The target is RNA polymerase subunit sigma-70 from Mycobacterium, possibly a single domain of it.

Target sequence: MTASRVGAPDPGLVEVLAGARTIALNFWNADEFDIYDCLRRSWYVREMPIALAAVLRATRRAVPGGDLYAVNDAEGCTAQRIAEVFNVAIAKVLQAQRKSGTQVAGAAKSVPFTGGGGR

Starting minibinder sequence: MKEGLRRELLEVLDEFERLIEESGSPGKEENVAVVRSFKEEIAEIEVLGELVDRAREAARWLMKLTRKMGKDPAFVRALERFKRLAREVAA

Modelled complex:
């Protein structure tokens, strides 16, 4: 829980969420393969060193009140609406990563060809 | 904070974890991971309103799990207990 967001980056969080978005677009069903199934499946198959709880917390930030089932079970919900939840979650994660990282525009950009692609 | 109810919620989640393991059902590892994520959060939540919300969320997930398990009587009994506790936390 005290997973300090600043001191403990979650590499692969965006990848898990993007995978869940793809799974949702292909398989989401409110009763048979809901938003939890999409997240769980993406998390499981990617085997990233990231806790499922962290993925769930990131997704909850993308919905009002953190209630995933309110969105999932809403009348008229579609795979596209669920995918949009993941789009919002990804955007929020990327924004948080930018705030915790220094945007040193000079050094990293000035050496795109150094040493070939090995590093 | 309703620590006695928190402890009982966690005990029921422990029971669900055992039931899932014993079932040998497809996807048991994934289901256990979800139960464990709820246990971690419920154990750590310090704000009562958040505990109420998380217990409700867990109850909805456990209901869907129980349905997927063919409404196995052991799962149904555990679900009924969890739902009662979630209502008591919200009272």
């Amino acid at each position: 829980m005290t997973a300090s967001r600043v001191g403990a980056p979650d590499p692969g969080l965006v990848e898990v969420l993007a995978g869940a978005r793809t799974i949702a677009l292909n398989f989401w069903n409110a009763d048979e393969f809901d938003i939890y199934d999409c997240l769980r499946r993406s998390w499981y198959v990617r085997e990233m060193p990231i806790a499922l709880a962290a993925v769930l917390r990131a997704t909850r930030r993308a919905v009002p009140g953190g209630d995933l089932y309110a969105v999932n079970d809403a009348e008229g919900c579609t795979a596209q609406r669920i995918a949009e939840v993941f789009n919002v979650a990804i955007a929020k994660v990327l924004q948080a990563q930018r705030k915790s990282g220094t945007q040193v525009a000079g050094a990293a950009k000035s050496v795109p060809f150094t040493g070939g692609g090995g590093r | 904070m309703k620590e006695g109810l928190r402890r009982e919620l966690l005990e029921v989640l422990d029971e669900f974890e055992r039931l899932i393991e014993e079932s040998g059902s497809p996807g048991k590892e994934e289901n256990v991971a979800v139960v464990r994520s709820f246990k971690e959060e419920i154990a750590e939540i310090e704000v009562l309103g958040e505990l109420v919300d998380r217990a409700r969320e867990a109850a909805r997930w456990l209901m869907k799990l129980t349905r997927k398990m063919g409404k196995d009587p052991a799962f149904v009994r555990a679900l009924e207990r969890f739902k009662r506790l979630a209502r008591e936390v919200a009272a």

All structures and outcomes described here come from computational prediction rather than measurement, and real binding may differ.

## Variant 1: M69E

Problem: M69, on the binder's third helix, makes no lasting contact with the target. What does M69E do?

Solution: The edit is predicted to be harmless, and the starting design remains the incumbent, the design to beat. The glutamate also finds no partner, which probably explains why its charge matters so little.

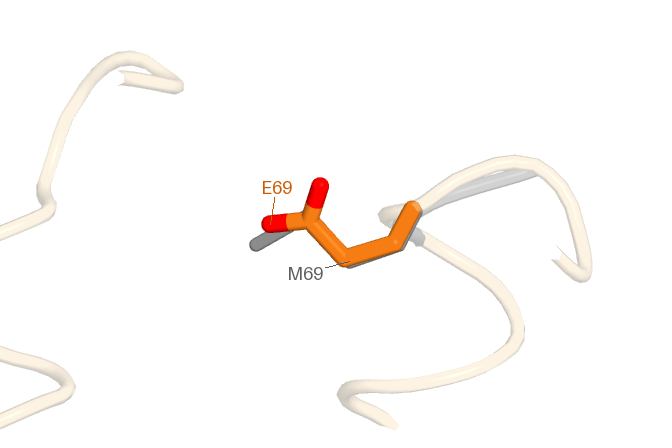
M69E has no target residue near enough to draw; close-ups show the old side chain in gray, the new one in orange and any target residues in blue. Only one of the repeated predictions is pictured each time, with dashes for its possible hydrogen bonds; the text counts only contacts that most of the models share.

## Variant 2: E57Y

Problem: Binder E57, on helix 3, hydrogen-bonds to target Y36, forms a salt bridge with target R60 and rests against target Y69. How does E57Y fare?

Solution: It comes out level in the prediction and is not kept. The binder sits differently, with the tyrosine against target Y36, R40, L56 and Y69, making a hydrogen bond to R40 and a backbone hydrogen bond with Y69. These contacts may offset the lost salt bridge.

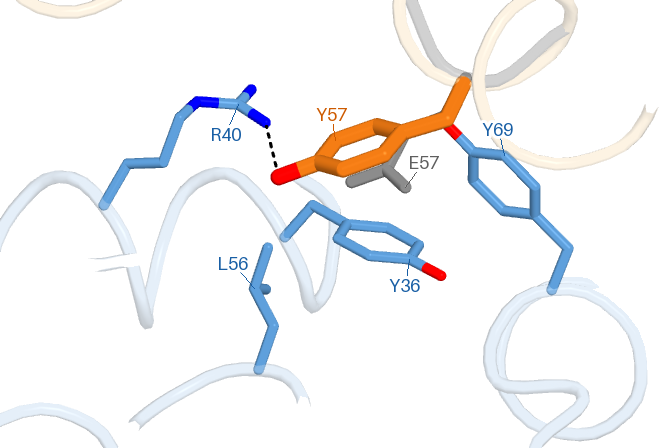
E57Y is shown with target Y36, R40, L56 and Y69.

## Variant 3: E29K

Problem: On helix 2, binder E29 only grazes target Y44. What happens when E29K reverses its charge?

Solution: Predicted binding is about the same, so the incumbent stays. The lysine has no regular partner, binder E30 stops leaning on target R40, and binder D53 comes near the like-charged target D67. Position 29 appears peripheral.

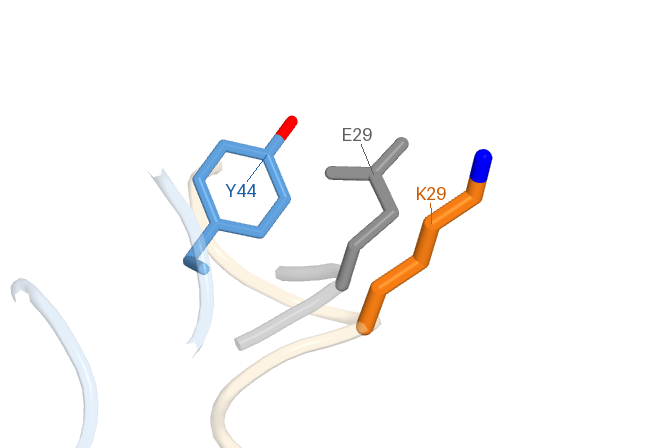
E29K is shown beside target Y44.

## Variant 4: A33F

Problem: The methyl group of binder A33, on helix 2, nestles against target W43 and L52. What is the effect of A33F?

Solution: The variant is predicted to bind more weakly and is dropped. It cannot be placed reliably on the target, so its contacts are unknown. A phenyl ring may simply be too large for a spot that fits alanine.

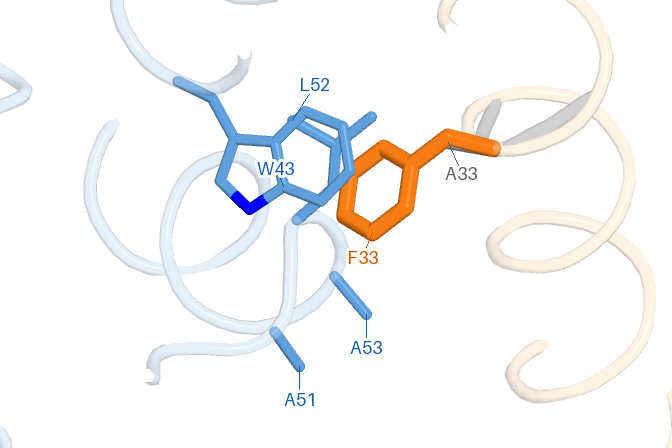
A33F is overlaid on the incumbent's pose, with target W43, A51, L52 and A53.

## Variant 5: W61F

Problem: Binder W61, on helix 3, lies against target Y36 and Y69. How does the smaller ring of W61F compare?

Solution: The modelled interaction is essentially unchanged, and tryptophan stays. Phenylalanine merely brushes target R40 and Y69, and binder E30 loses its packing against target R40. The contacts do not explain why these losses cost so little.

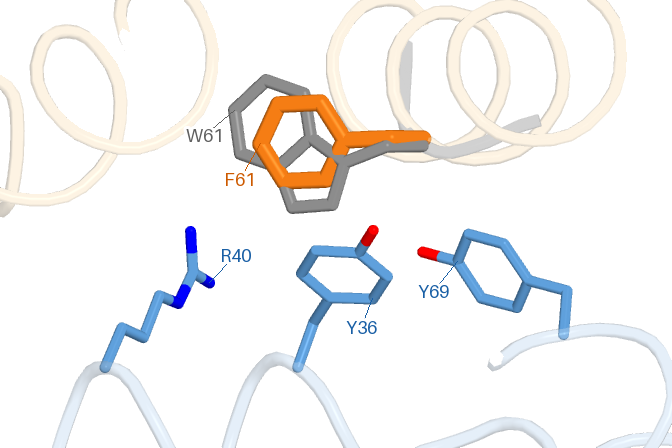
W61F is shown with target Y36, R40 and Y69.

## Variant 6: E57K

Problem: Binder E57 touches target Y36 and Y69 and pairs its charge with target R60. What follows from E57K?

Solution: The edit is predicted to weaken binding and is not adopted. No dependable arrangement of the complex emerges. Plausibly, lysine turns the attraction to target R60 into repulsion without offering tyrosine's alternative contacts.

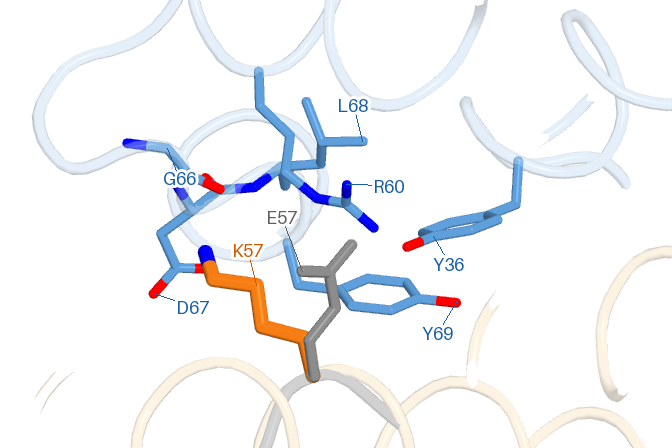
E57K is overlaid on the incumbent's pose, near target Y36, R60, D67 and Y69.

## Variant 7: E57I

Problem: E57I puts a branched hydrocarbon where the binder's glutamate meets target Y36, R60 and Y69. Where does it rank?

Solution: It comes out behind in the prediction, with an uncertain placement, and glutamate is retained. Glutamate and tyrosine can accept side-chain hydrogen bonds, whereas lysine and isoleucine cannot, which may account for the pattern here.

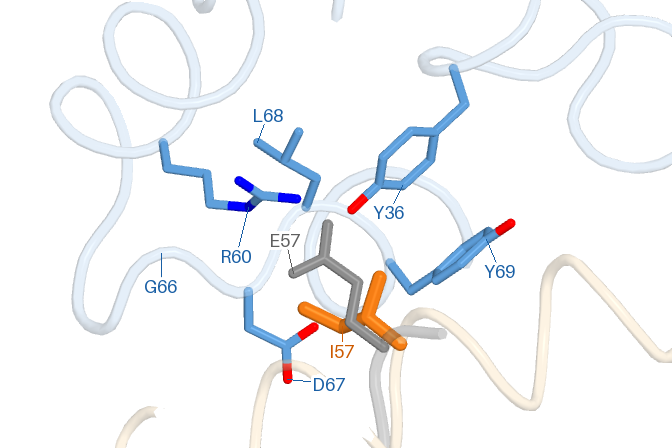
E57I is shown near target Y36, R60, D67 and Y69.

## Variant 8: S37Y

Problem: Binder S37, a small residue on helix 2, touches target A53. What does S37Y do?

Solution: The variant is predicted to bind much more tightly and becomes the incumbent. Tyrosine keeps the contact with target A53, reaches target L56 and hydrogen-bonds to target R60, while binder E41 gains a salt bridge with target R57. The ring probably covers nonpolar surface that serine leaves open, with its hydroxyl suited to the polar edge.

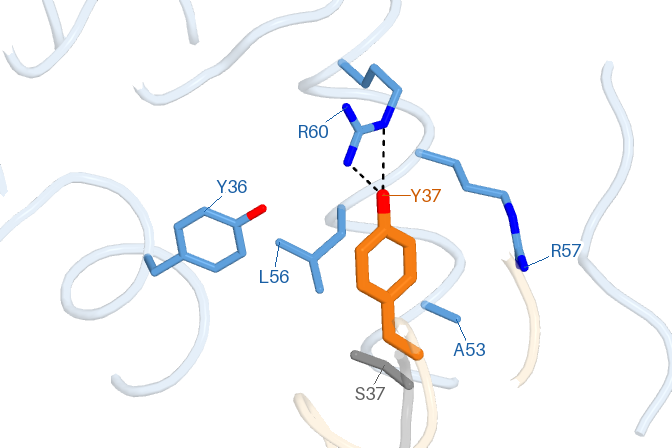
S37Y is shown with target Y36, A53, L56, R57 and R60.

## Variant 9: K64I

Problem: On helix 3, binder K64 forms a salt bridge with target D34, hydrogen-bonds to the backbone of target A30 and lies along target Y69. How does K64I fare?

Solution: The modelled interaction gets much weaker, so lysine stays. Isoleucine retains only the contact with target Y69. Elsewhere, binder E30 loses its salt bridge to target R41, and binder V34 parts from target R40. Lysine's charged tip seems to anchor the binder to the target's acidic loop, which a hydrocarbon cannot do.

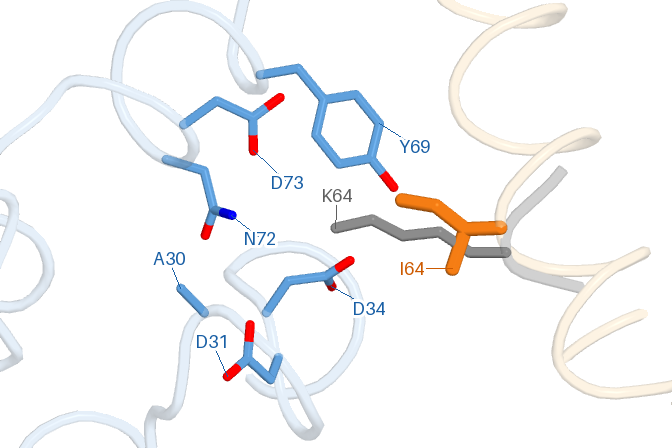
K64I is shown with target A30, D31, D34, Y69, N72 and D73.

## Variant 10: V34L

Problem: Binder V34, on helix 2, sits against target Y36 and R40. What difference does the extra carbon of V34L make?

Solution: The edit is predicted to be very harmful and is discarded. Leucine touches target Y36 but not R40. Binder N31 gains a hydrogen bond to target R40, but packing is lost between binder E30 and target R40, and between binder W61 and target Y36. The longer side chain may disturb its neighbors' fit.

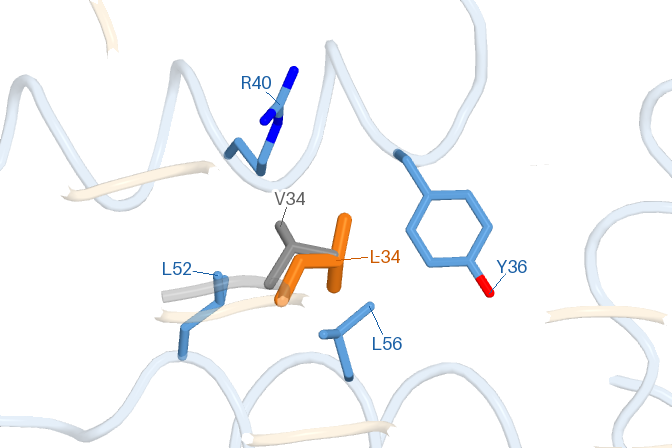
V34L is shown with target Y36, R40, L52 and L56.

## Variant 11: N31Y

Problem: Binder N31, on helix 2, makes only glancing contact with target R40. What is the effect of N31Y?

Solution: This variant comes out far ahead in the prediction, and the incumbent now carries S37Y/N31Y. The tyrosine settles against target R40. An aromatic ring offers arginine a broader surface than asparagine does, a likely source of the gain.

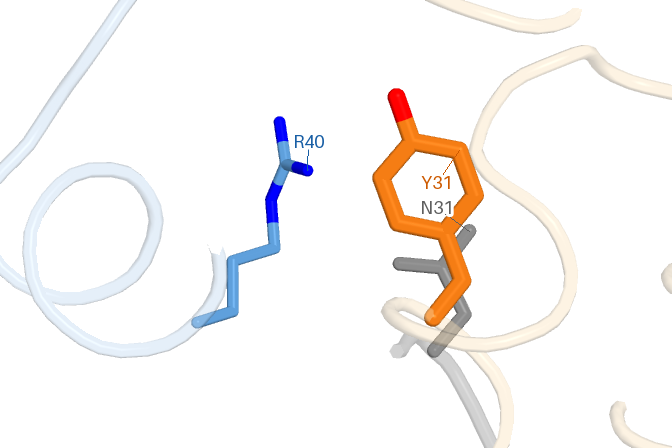
N31Y is shown beside target R40.

## Variant 12: V34L alongside Y31

Problem: With Y31 in the binder, its V34 rests against target Y36. How does V34L behave in this setting?

Solution: Binding is again predicted to be much weaker, and valine stays. Leucine now touches target Y36, R40 and L52, so the contacts alone do not explain the loss. The repeated result suggests that this site suits valine's compact shape.

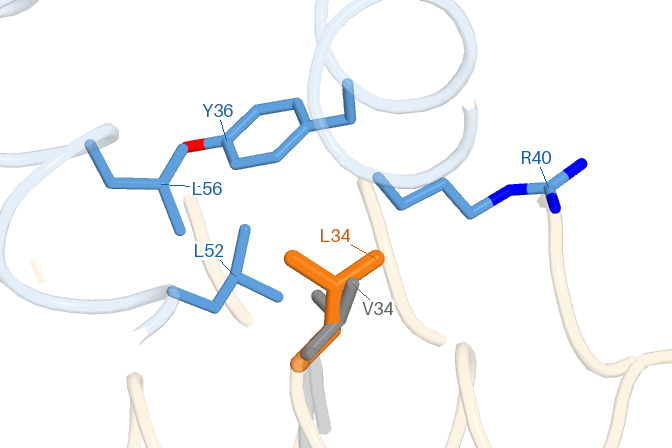
V34L in the Y31 binder is shown with target Y36, R40, L52 and L56.

## Variant 13: E41W

Problem: Binder E41, on helix 2, forms a salt bridge with target R57. What happens with E41W?

Solution: The edit is predicted to weaken binding greatly and is not kept. Tryptophan and binder Y37 press against target R60, but the salt bridge is gone. Binder E29 and V34 also lose their packing against target Y44 and Y36, respectively. Beside these target arginines, a negative charge appears more useful than aromatic bulk.

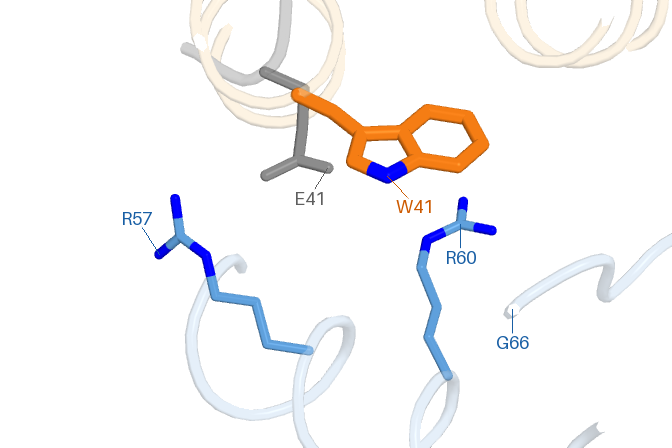
E41W is shown with target R57, R60 and G66.

## Variant 14: K68N

Problem: Binder K68, on helix 3, pairs with target D37 and hydrogen-bonds to the backbone of target E32, while lying near the positive target R40. How does K68N compare?

Solution: The modelled interaction gets weaker, leaving the incumbent in place. Asparagine makes no lasting target contact. Binder K64 picks up target D37 but releases the backbone of target A30, and binder R67 bonds to the backbone of target D31. Lysine's reach and charge apparently outweigh any repulsion from target R40.

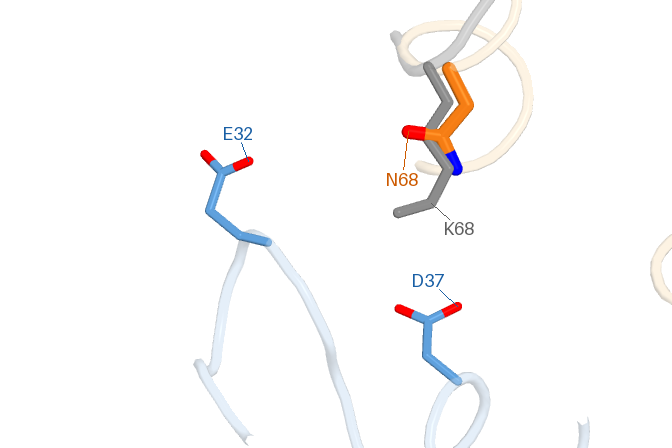
K68N is shown with target E32 and D37.

## Variant 15: F38Y

Problem: Binder F38, on helix 2, leans against target Y36. What does the added hydroxyl of F38Y do?

Solution: The variant falls far behind in the prediction and is set aside. The tyrosine hydrogen-bonds to target R40 and the binder shifts. Despite some new contacts elsewhere, binder E30 loses its packing and salt bridge with target R40, and binder E29 comes off target Y44. Satisfying the hydroxyl may come at the expense of the wider fit.

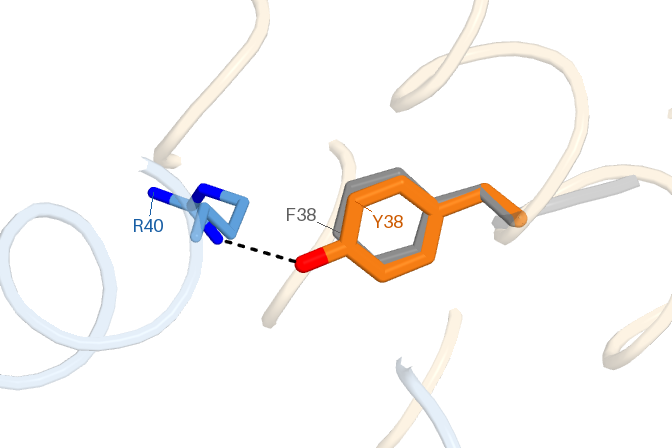
F38Y is shown with target R40, the old binder overlaid on the new pose.

## Variant 16: R60E

Problem: The binder's own R60, on helix 3, lies against target Y69 and forms a salt bridge with target D73. What follows from R60E?

Solution: The variant is predicted to bind far more weakly, so arginine stays. Its position on the target is too uncertain to read contacts from, but repulsion between the glutamate and target D73 is a reasonable explanation.

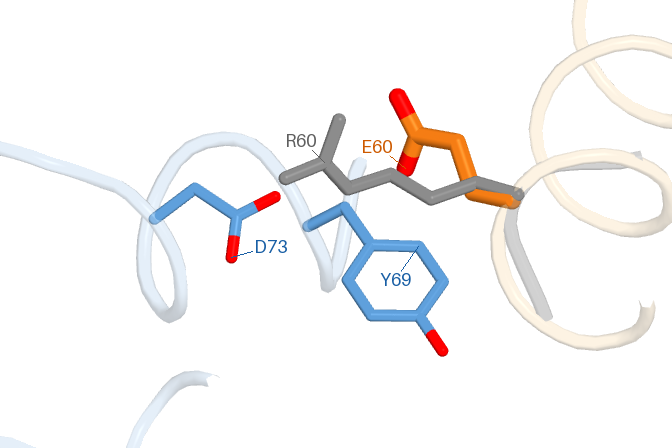
Binder R60E is overlaid on the incumbent's pose, with target Y69 and D73.

## Variant 17: G27F

Problem: Binder G27, in the loop before helix 2, has no consistent contact with the target. How does G27F fare?

Solution: The edit is predicted to strengthen binding and joins the incumbent. Phenylalanine lies against target R41, probably extending the interface by pairing a ring with an arginine, much as binder Y31 does.

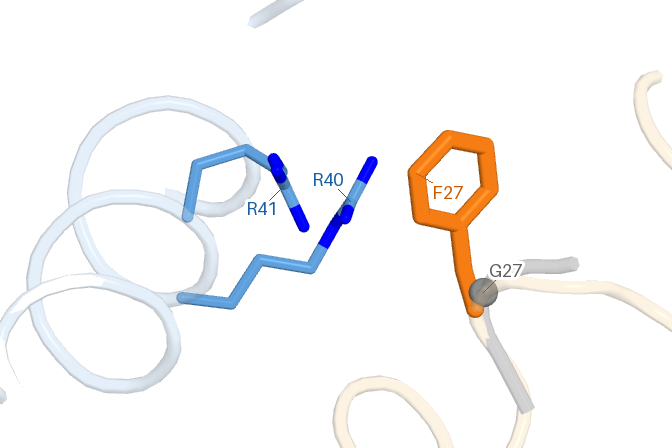
G27F is shown with target R40 and R41.

## Variant 18: E29R

Problem: Binder E29 now rests against target Y44 and hydrogen-bonds to it. What is the effect of E29R?

Solution: Predicted binding holds steady, and the edit is not carried forward. Arginine still touches target Y44, without the hydrogen bond. Together with E29K, this suggests that charge matters little here.

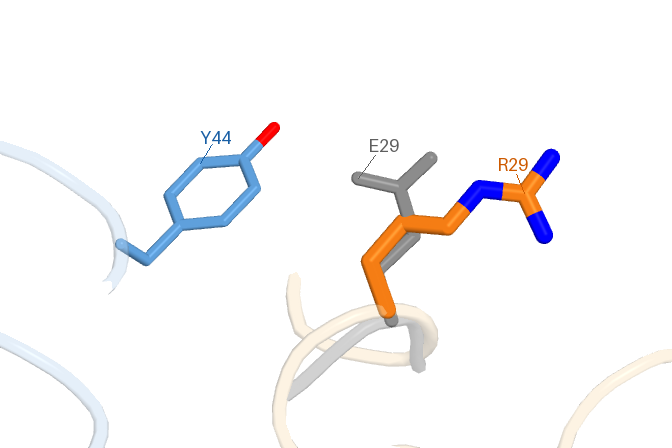
E29R is shown beside target Y44.

## Variant 19: E44A

Problem: Binder E44, on helix 2, just skims target R57. What does trimming it with E44A do?

Solution: The edit is predicted to be harmless but brings no gain, so the incumbent stands. Alanine makes no regular target contact, and the glutamate's faint one probably contributes little.

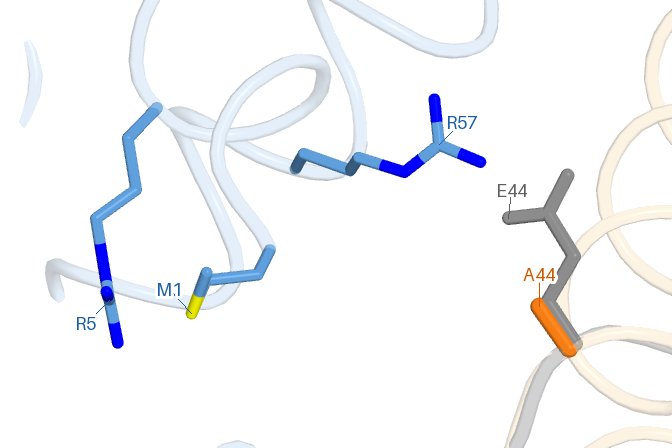
E44A is shown with target M1, R5 and R57.

## What this target wants

The best design carries G27F/N31Y/S37Y and is predicted to bind much more tightly than the start, with a confidently modelled interface.

Final sequence: MKEGLRRELLEVLDEFERLIEESGSPFKEEYVAVVRYFKEEIAEIEVLGELVDRAREAARWLMKLTRKMGKDPAFVRALERFKRLAREVAA

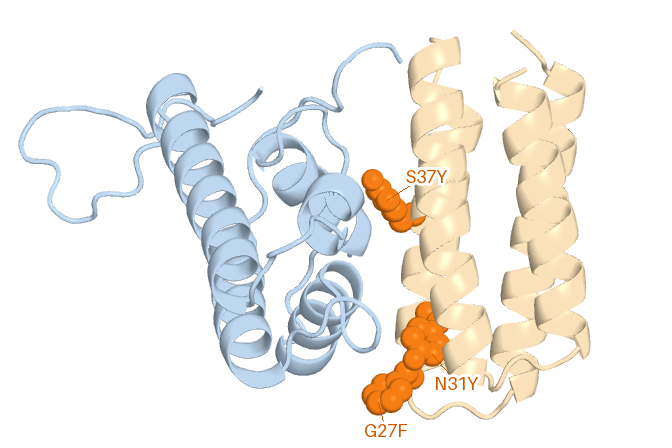
The final complex shows the target in pale blue and the binder in pale orange, with the side chains of G27F/N31Y/S37Y as orange spheres.

The predictions favor aromatic side chains on and just before binder helix 2. Tyrosine at 37 meets target A53, L56 and R60, tyrosine at 31 meets target R40, and phenylalanine at 27, with a smaller gain, meets target R41. Among these rings, the preference is for compact binder A33 against target W43 and L52, and for binder V34 and F38 against target Y36.

They also favor matched charges: binder E41 opposite target R57, and long, positive binder R60, K64 and K68 facing target D73, D34 and D37. Binder position 57 accepts glutamate or, in a different pose, tyrosine. Binder E30 pairs with target R40 and R41, though no variant tests it.

The binder edits to avoid, by these predictions, are added bulk at 33 or 34, a hydroxyl at 38, lysine or isoleucine at 57, and loss or reversal of charge at 41, 60, 64 or 68. Positions 29, 44, 61 and 69 tolerate the edits tried, without predicted benefit.